Nanobody variants against a TetR family transcriptional regulator

The target was a TetR family transcriptional regulator from Gammaproteobacteria, possibly represented by a single domain. Its site was a surface formed almost entirely by helices.

Target sequence: MAQPDTVTRILDTAEVLFAERGFAETSLRNITSKAKVNLAAVNYHFGSKKSLIQAVFARYLDPFTERFHTALDELEARHGGEQGPIPLEELLETMARTVLEVPAERNSLKVFMRLLGLAYSQAQGHLRRFIREEYGSVFTRFGEMVQRATPELPDAERFWRSHFILGSVIFTLSGLDALRDIAEHDYGERVSVQDLVQRMMPVLVAAMNAPLPQAEE

The binder was a 125-residue nanobody with this starting sequence: QVQLQESGGGLVQAGGSLRLSCTTSGFTSIIRIVSWFRQAPGEEREFVGAIDTKDGDTDYADSVKGRFTISRDNAKNTFYLQMNSLKTEDTAVYYCAARRHNFRALDGEGFYLYWGQGTQVTVSS

The predicted pose of the binder on its target:
């Protein structure tokens, strides 16, 4: 097997360690030791731990952004363009498909899901700025399309329901191996990731469409 | 999606010149750095040079400084590698590659998401 280049070895090691331990608990020395590189190589290629964290996220978010804009263009084209209706289930399926496609080549879905969880729960100011500046347009576009697909939902309620859904998906997919083992042992089910995502979609749509709490008269 | 295609490779005598082209298509507005790499038979791929699409700044490996120049056409779809004073050691497959971010090191292959198929350059004595 051909030896990956030094940058690839550092990134492969860093993403796994960050996903397993978190940003604060992972030192550059932990990474250099496991990647079998010296600290000078990390400093040369990345300059800092902050830049390394950003590069790890770019590895997933670069192809995600490219694919997701294209997939959203196709969705809109199927439904009459920018002014047309947005079926919520198709929109959520489009996001899910894109999320699964990006890590598939390296079989790194668990890593990707854990990194997203860290960005959400342990976000550092530099990482938040980096993601907003480099990828904000695709997330703003998606949010606007969710609004078009849920016109009866107040903005604050849409915000919370979207985050409930995000949290449930990240938690489920980051622990998927354990859940698959339980499902096979206790229920005799063998479930692919694709089958699980299909099973999820109606549940997520129902969550977005849940009755509003105590309507005011 | 971003696509890259090299052309212009061929056979040239030592001391001669050759110009390679890298044509970009697709989502090209996201490209920040375009670089050339090369790989001789039995060797690891090595960095040749890069151009920053935002400000036009270039950088080169020591082995090619003063002999090779990277430039971009007026339509901004094509990048060139002008190779002068060619040596037999310059014989390799030449690749263009692109990345979205200006992370610190230009020679880190893992930063480049988009790669061409490569074009052969052979320098005879």
């Amino acid at each position: 097997m051909a030896q990956p280049d030094t940058v690839t070895r550092i990134l492969d090691t860093a993403e796994v360690l960050f996903a397993e331990r978190g940003f604060a608990e992972t030192s550059l020395r932990n990474i250099t030791s496991k990647a079998k590189v010296n600290l000078a190589a990390v400093n040369y290629h990345f300059g800092s731990k902050k830049s390394l964290i950003q590069a790890v996220f770019a590895r997933y978010l670069d192809p995600f952004t490219e694919r997701f804009h294209t997939a959203l263009d196709e969705l809109e084209a199927r439904h009459g363009g920018e002014q047309g209706p947005i079926p919520l289930e198709e929109l959520l399926e489009t996001m899910a498909r894109t999320v699964l496609e990006v890590p598939a080549e390296r079989n790194s879905l668990k890593v990707f899901m854990r990194l997203l969880g860290l960005a959400y729960s342990q976000a550092q100011g530099h990482l938040r700025r980096f993601i907003r500046e480099e990828y904000g347009s695709v997330f703003t576009r998606f949010g606007e399309m969710v609004q078009r697909a849920t016109p009866e939902l107040p903005d604050a309620e849409r915000f919370w329901r979207s985050h409930f859904i995000l949290g449930s998906v990240i938690f489920t997919l980051s622990g998927l191996d354990a859940l698959r083992d339980i499902a096979e042992h206790d229920y005799g089910e063998r479930v692919s990731v694709q089958d699980l995502v299909q099973r999820m979609m109606p549940v997520l749509v129902a969550a977005m469409n849940a009755p509003l709490p105590q309507a005011e008269e | 999606q971003v696509q890259l295609q090299e052309s212009g490779g061929g056979l040239v005598q030592a001391g001669g010149s050759l110009r390679l082209s890298c044509t970009t298509s697709g989502f090209t507005s996201i490209i920040r750095i375009v670089s050339w790499f090369r790989q001789a038979p039995g060797e690891e791929r090595e960095f040749v040079g890069a151009i920053d699409t935002k400000d036009g700044d270039t950088d080169y490996a020591d082995s090619v400084k003063g002999r090779f120049t990277i430039s971009r056409d007026n339509a901004k779809n094509t990048f060139y590698l002008q190779m002068n004073s060619l040596k037999t050691e310059d014989t390799a497959v030449y690749y263009c590659a692109a990345r979205r971010h200006n992370f610190r090191a230009l020679d880190g292959e893992g930063f480049y998401l988009y790669w061409g198929q490569g074009t052969q350059v052979t320098v005879s004595s």

All structures and binding effects described here were computed, not measured. Residues are numbered sequentially along each chain, not by an antibody scheme, and CDR1 and CDR3 are the nanobody's first and third binding loops. Each variant carried one swap, made on the best design so far and compared with it.

Changing binder histidine 101 to arginine, in CDR3, was predicted to make the complex form less readily. The swap replaced a compact ring with a long, positively charged side chain. Neither the starting design nor the variant could be placed reliably on the target, so no contact explained the loss.

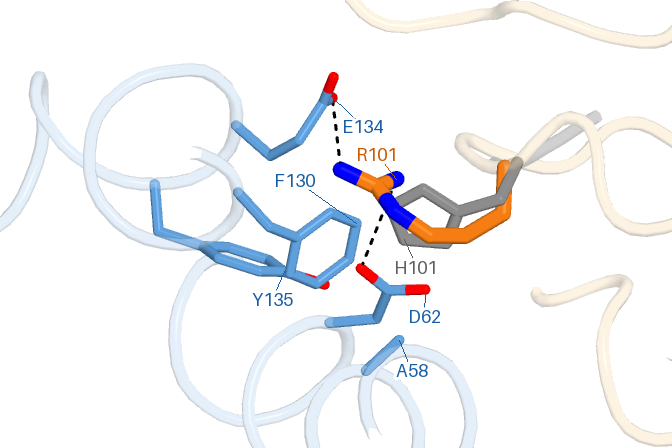
Histidine 101 to arginine, with the old side chain in gray, the new one in orange and target Ala58, Asp62, Phe130, Glu134 and Tyr135 in blue. Throughout, dashed lines are the polar contacts of just the one model drawn; the text counts only contacts that most of the models share.

Swapping the neighboring arginine 100 to asparagine made the nanobody bind worse in the model. It shortened the side chain and removed a positive charge, but the binding geometry remained too uncertain to tie either change to the result.

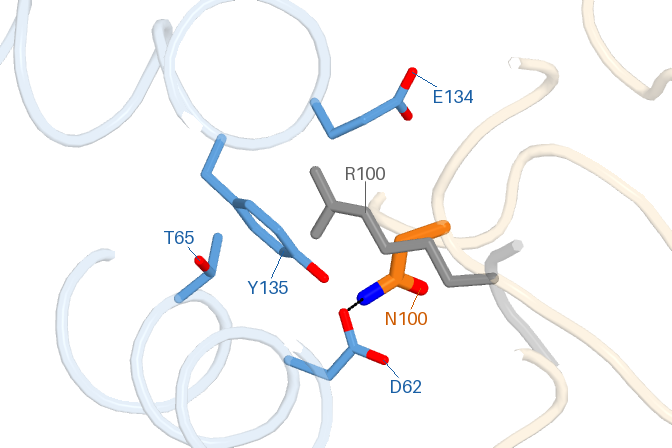
Arginine 100 to asparagine, shown with target Asp62, Thr65, Glu134 and Tyr135.

The variant carrying glutamate 109 to threonine, also in CDR3, was predicted to be about as effective a binder as the start. Thr109 only grazed target Asp5, and there was no dependable placement of the glutamate for comparison. The swap was not kept.

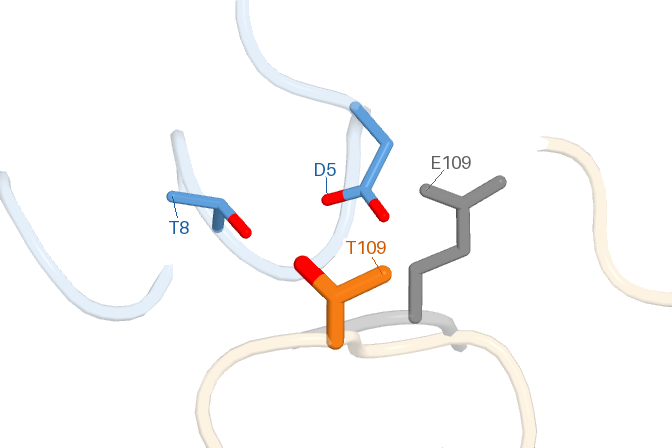
Glutamate 109 to threonine, shown with target Asp5 and Thr8.

Changing binder arginine 100 to isoleucine registered as a possible loss of affinity in the prediction. A branched hydrophobic side chain thus fell short of arginine, as the polar asparagine had, again without a trustworthy complex to show why.

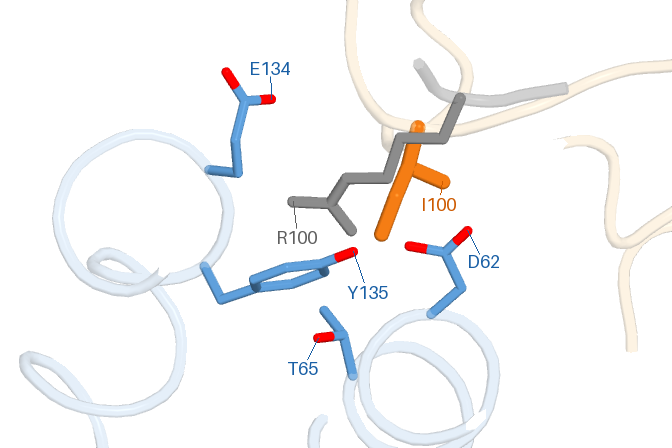
Arginine 100 to isoleucine, shown with target Asp62, Thr65, Glu134 and Tyr135.

Swapping phenylalanine 103 to tyrosine in CDR3 decreased the computed affinity. Tyrosine adds a hydroxyl that can be costly to bury without a hydrogen-bond partner, but the placement was too uncertain to tell whether that applied here.

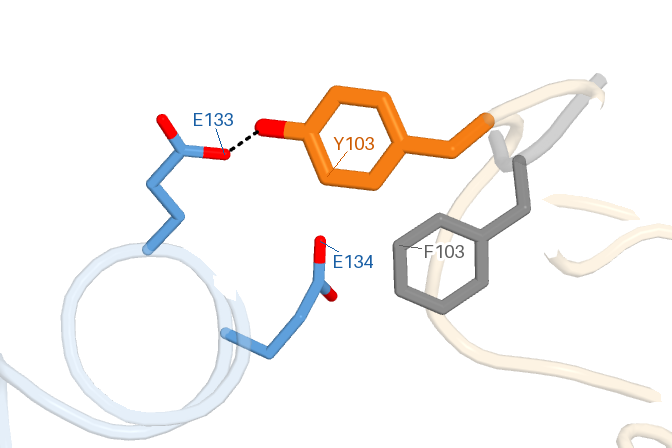
Phenylalanine 103 to tyrosine, with the old binder laid onto the new pose and target Glu133 and Glu134 drawn.

With isoleucine 33 changed to valine in CDR1, the complex was expected to form less readily. The side chain lost just one carbon, and no reliable contacts were available to account for the effect.

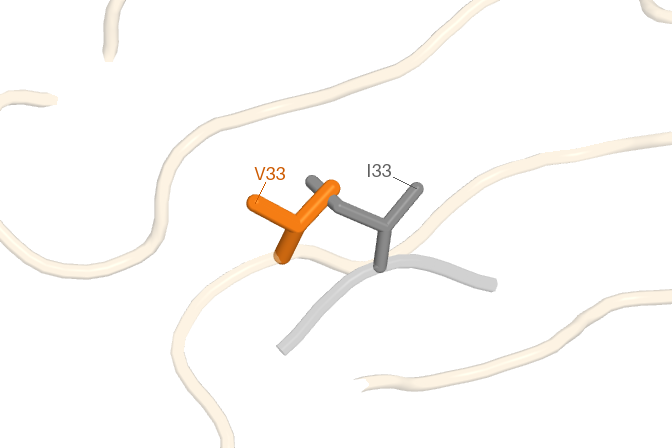
Isoleucine 33 to valine, with no target residue close enough to be drawn.

Changing binder histidine 101 to isoleucine worsened the modelled binding. The geometry was still unresolved, although the losses with both arginine and isoleucine suggested that histidine's flat, polar ring suited this position. The starting design remained the best so far.

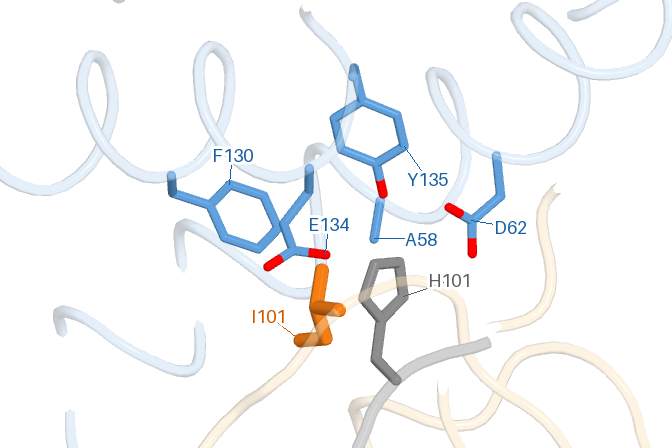
Histidine 101 to isoleucine, shown with target Ala58, Asp62, Phe130, Glu134 and Tyr135.

The variant with phenylalanine 111 changed to leucine, in CDR3, was predicted to be a far stronger binder. Unlike its parent, it took up a well-defined position on the target, with Leu111 resting against target Leu11. Leucine is hydrophobic but smaller than phenylalanine, so it may have let the loop settle where a rigid ring fitted poorly. This variant became the best design so far.

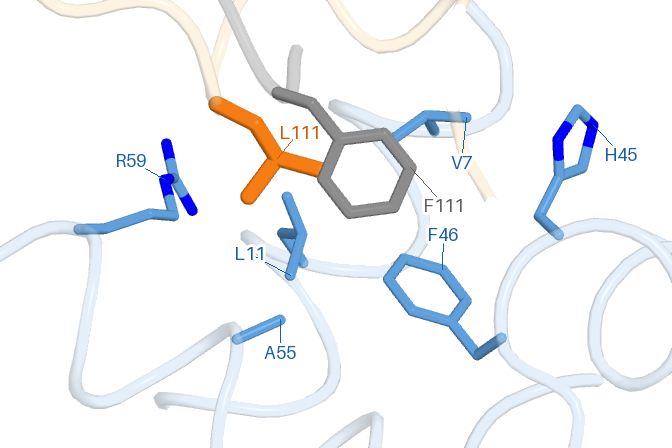
Phenylalanine 111 to leucine, shown with target Val7, Leu11, His45, Phe46, Ala55 and Arg59.

For aspartate 107 to glycine in CDR3, the prediction pointed to a gain in affinity. Asp107 had formed a hydrogen bond with target His45, whereas Gly107 only brushed target Asp5, so the contacts alone did not explain the gain. Glycine may have eased a turn in the loop, or the swap may have relieved repulsion from the negatively charged Asp5. It was carried forward with Leu111.

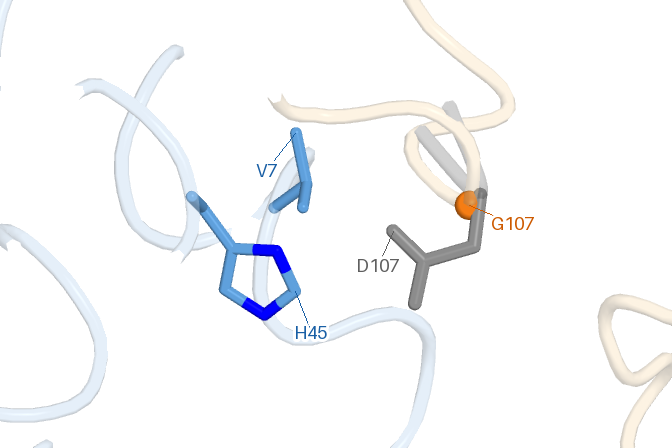
Aspartate 107 to glycine, shown with target Val7 and His45.

Swapping binder alanine 105 to phenylalanine sharply decreased the predicted affinity. Ala105 had packed against target Val7, His45 and Phe46, with a hydrogen bond between its backbone and that of His45. Phe105 kept these contacts and also reached target Ala55. Elsewhere, binder Leu111 gained packing with target Ala58 and Arg59, and binder Leu113 with target Glu66, while binder Arg100 lost its packing with target Tyr135. The bulky ring may have shifted the loop into a poorer fit despite the added contacts, and the swap was dropped.

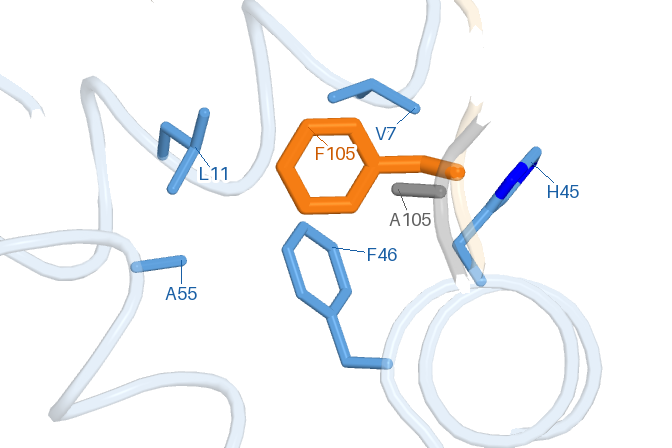
Alanine 105 to phenylalanine, shown with target Val7, Leu11, His45, Phe46 and Ala55.

When binder glycine 110 was changed to lysine, the complex was predicted to form far less readily. Both residues made only glancing contact with target Thr8 and Arg59, which left the cause open. The lysine's positive charge may have been unfavorable near Arg59, or the loop may have needed a backbone shape that glycine adopts more easily.

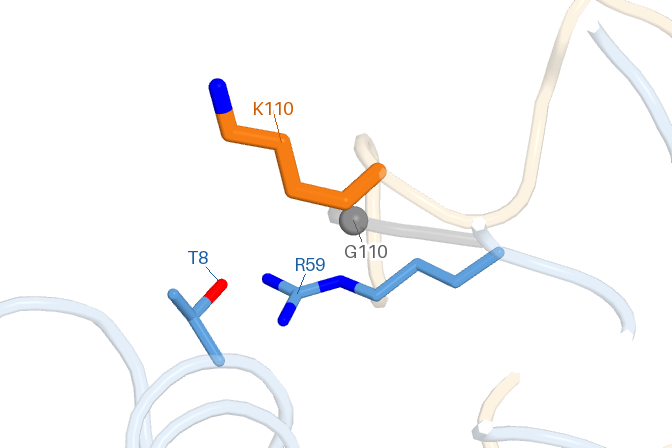
Glycine 110 to lysine, shown with target Thr8 and Arg59.

Arginine 100 to asparagine, now made in the binder carrying Gly107 and Leu111, gave far worse modelled binding. Arg100 had lain against target Asp62 and Tyr135 and formed a hydrogen bond with the backbone of target Glu134. With asparagine, the nanobody could no longer be placed reliably. The shorter side chain probably could not span the same distance.

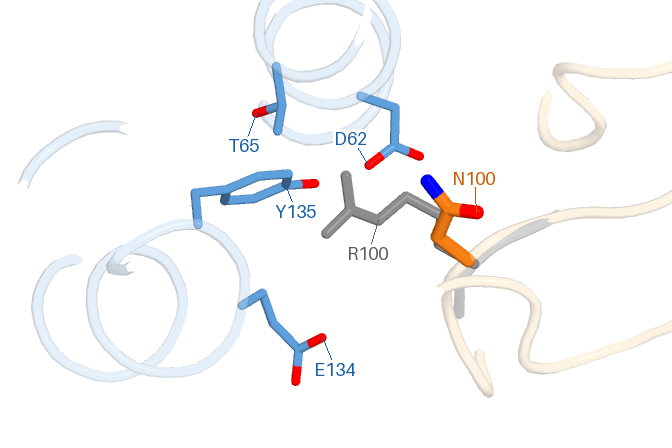
Arginine 100 to asparagine, drawn with target Asp62, Thr65, Glu134 and Tyr135.

As a variant of the same design, arginine 100 to tyrosine was computed to be a much weaker binder. Tyr100 still packed against target Asp62, but lacked the hydrogen bond to Glu134 and the contact with Tyr135. Binder Leu113 gained packing with target Glu66, while binder Arg104 lost its packing with target Gly47. A large side chain alone therefore seemed unable to stand in for arginine.

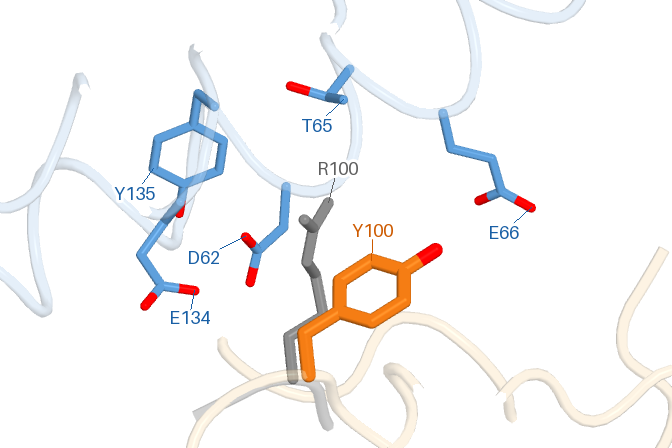
Arginine 100 to tyrosine, shown with target Asp62, Thr65, Glu66, Glu134 and Tyr135.

Changing binder glycine 108 to tyrosine registered as a predicted gain in affinity. Gly108 had scarcely met target Asp5 and Val7. Tyr108 packed against target Val7, Thr8, Leu11 and Arg59 and formed a hydrogen bond with Arg59, a plausible match between a partly hydrophobic patch and an aromatic ring with a polar tip. Binder Leu113 also gained packing with target Glu66. These additions apparently outweighed the packing lost between binder Arg100 and target Asp62, and between binder Ala105 and target His45 and Phe46. Tyr108 joined Gly107 and Leu111 in the best design so far.

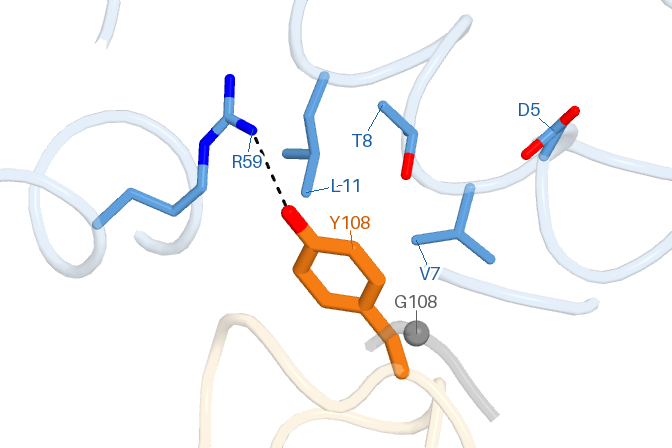
Glycine 108 to tyrosine, shown with target Asp5, Val7, Thr8, Leu11 and Arg59.

Swapping arginine 100 to serine in this design greatly decreased its computed affinity. Arg100 had retained its hydrogen bond to the backbone of target Glu134 and its packing with target Tyr135, whereas the serine variant had no well-defined position on the target. Serine can donate a hydrogen bond, but was presumably too short to make this one.

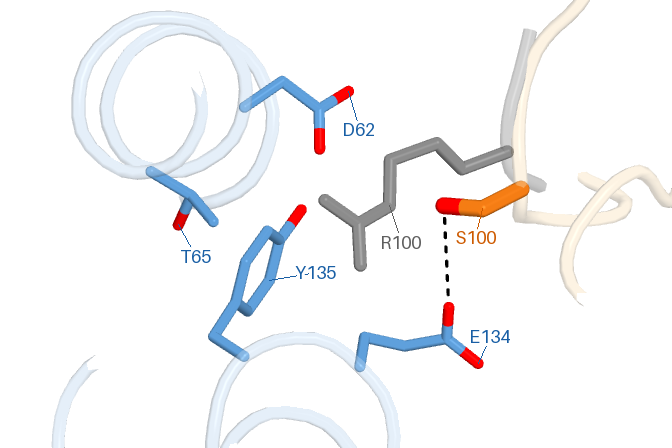
Arginine 100 to serine, shown with target Asp62, Thr65, Glu134 and Tyr135.

With binder arginine 104 changed to glycine, the complex was expected to form much less readily. Arg104 had hydrogen-bonded to the backbone of target Asn43 and packed against target His45 and Gly47, where a helix gives way to a loop. Gly104 kept only a faint contact with His45, and new packing between binder His101 and target Tyr135 did not compensate. Helix ends often expose backbone carbonyls that suit arginine, so the swap probably removed an anchor, and it may also have loosened CDR3.

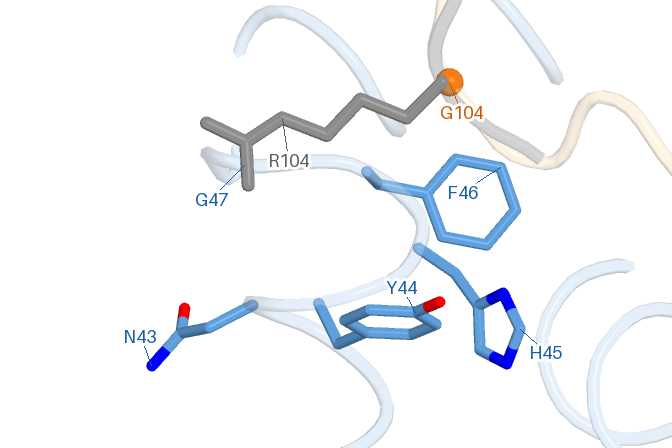
Arginine 104 to glycine, shown with target Asn43, Tyr44, His45, Phe46 and Gly47.

Changing arginine 100 to histidine made the nanobody bind far worse in the model. His100 only skimmed target Asp62 and Glu134, without arginine's backbone hydrogen bond or its packing with Tyr135. Binder Ala105 regained packing with target Phe46, while binder Leu113 lost its packing with target Pro63. Like the other replacements at this position, histidine appeared to lack arginine's combination of reach, flexibility and a charged, hydrogen-bonding tip.

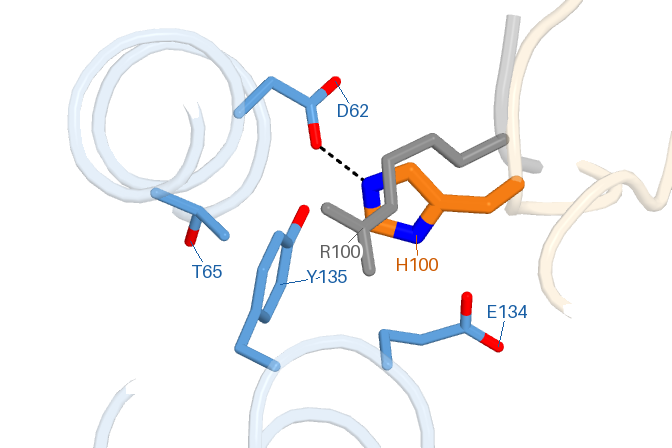
Arginine 100 to histidine, shown with target Asp62, Thr65, Glu134 and Tyr135.

The best design overall combined phenylalanine 111 to leucine, aspartate 107 to glycine and glycine 108 to tyrosine. It was predicted to bind far better than the start, and its interface was modelled with confidence.

Final sequence: QVQLQESGGGLVQAGGSLRLSCTTSGFTSIIRIVSWFRQAPGEEREFVGAIDTKDGDTDYADSVKGRFTISRDNAKNTFYLQMNSLKTEDTAVYYCAARRHNFRALGYEGLYLYWGQGTQVTVSS

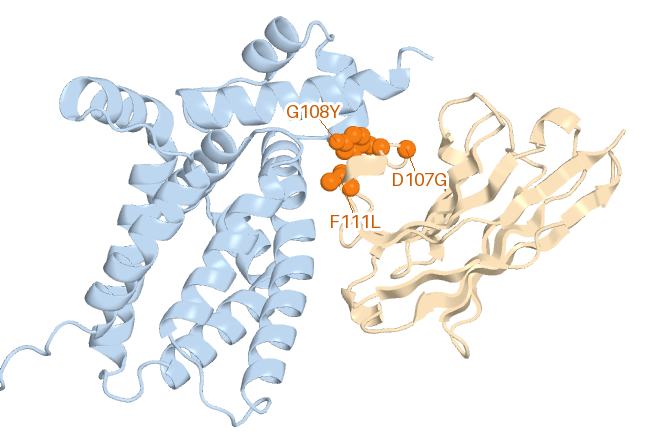
The whole final complex, with the target in pale blue, the binder in pale orange and the side chains that differ from the start as orange spheres.

Against this target, the predictions favored an interface carried by CDR3, with arginines hydrogen-bonded to the target's backbone: Arg100 at Glu134 and Arg104 at Asn43. They favored histidine at binder position 101, which in the final complex hydrogen-bonded to target Asp62 and Tyr135, and phenylalanine at 103, which lay against target Gln54, Ala55, Ala58 and Phe130. Around target Val7 and Leu11, the preferred binder residues were a small alanine at 105, a tyrosine at 108 that also bonded to target Arg59, and a leucine at 111, although that leucine was not among the main final contacts. Binder Leu113 and Tyr114 completed the interface near target Glu66 but were never varied.

The predictions disfavored replacing either arginine or His101, adding a hydroxyl at 103, and placing phenylalanine at 105 or 111. They also preferred glycine to aspartate at 107, glycine to lysine at 110 and isoleucine to valine at 33, so binder positions with little direct contact could not be assumed free to change.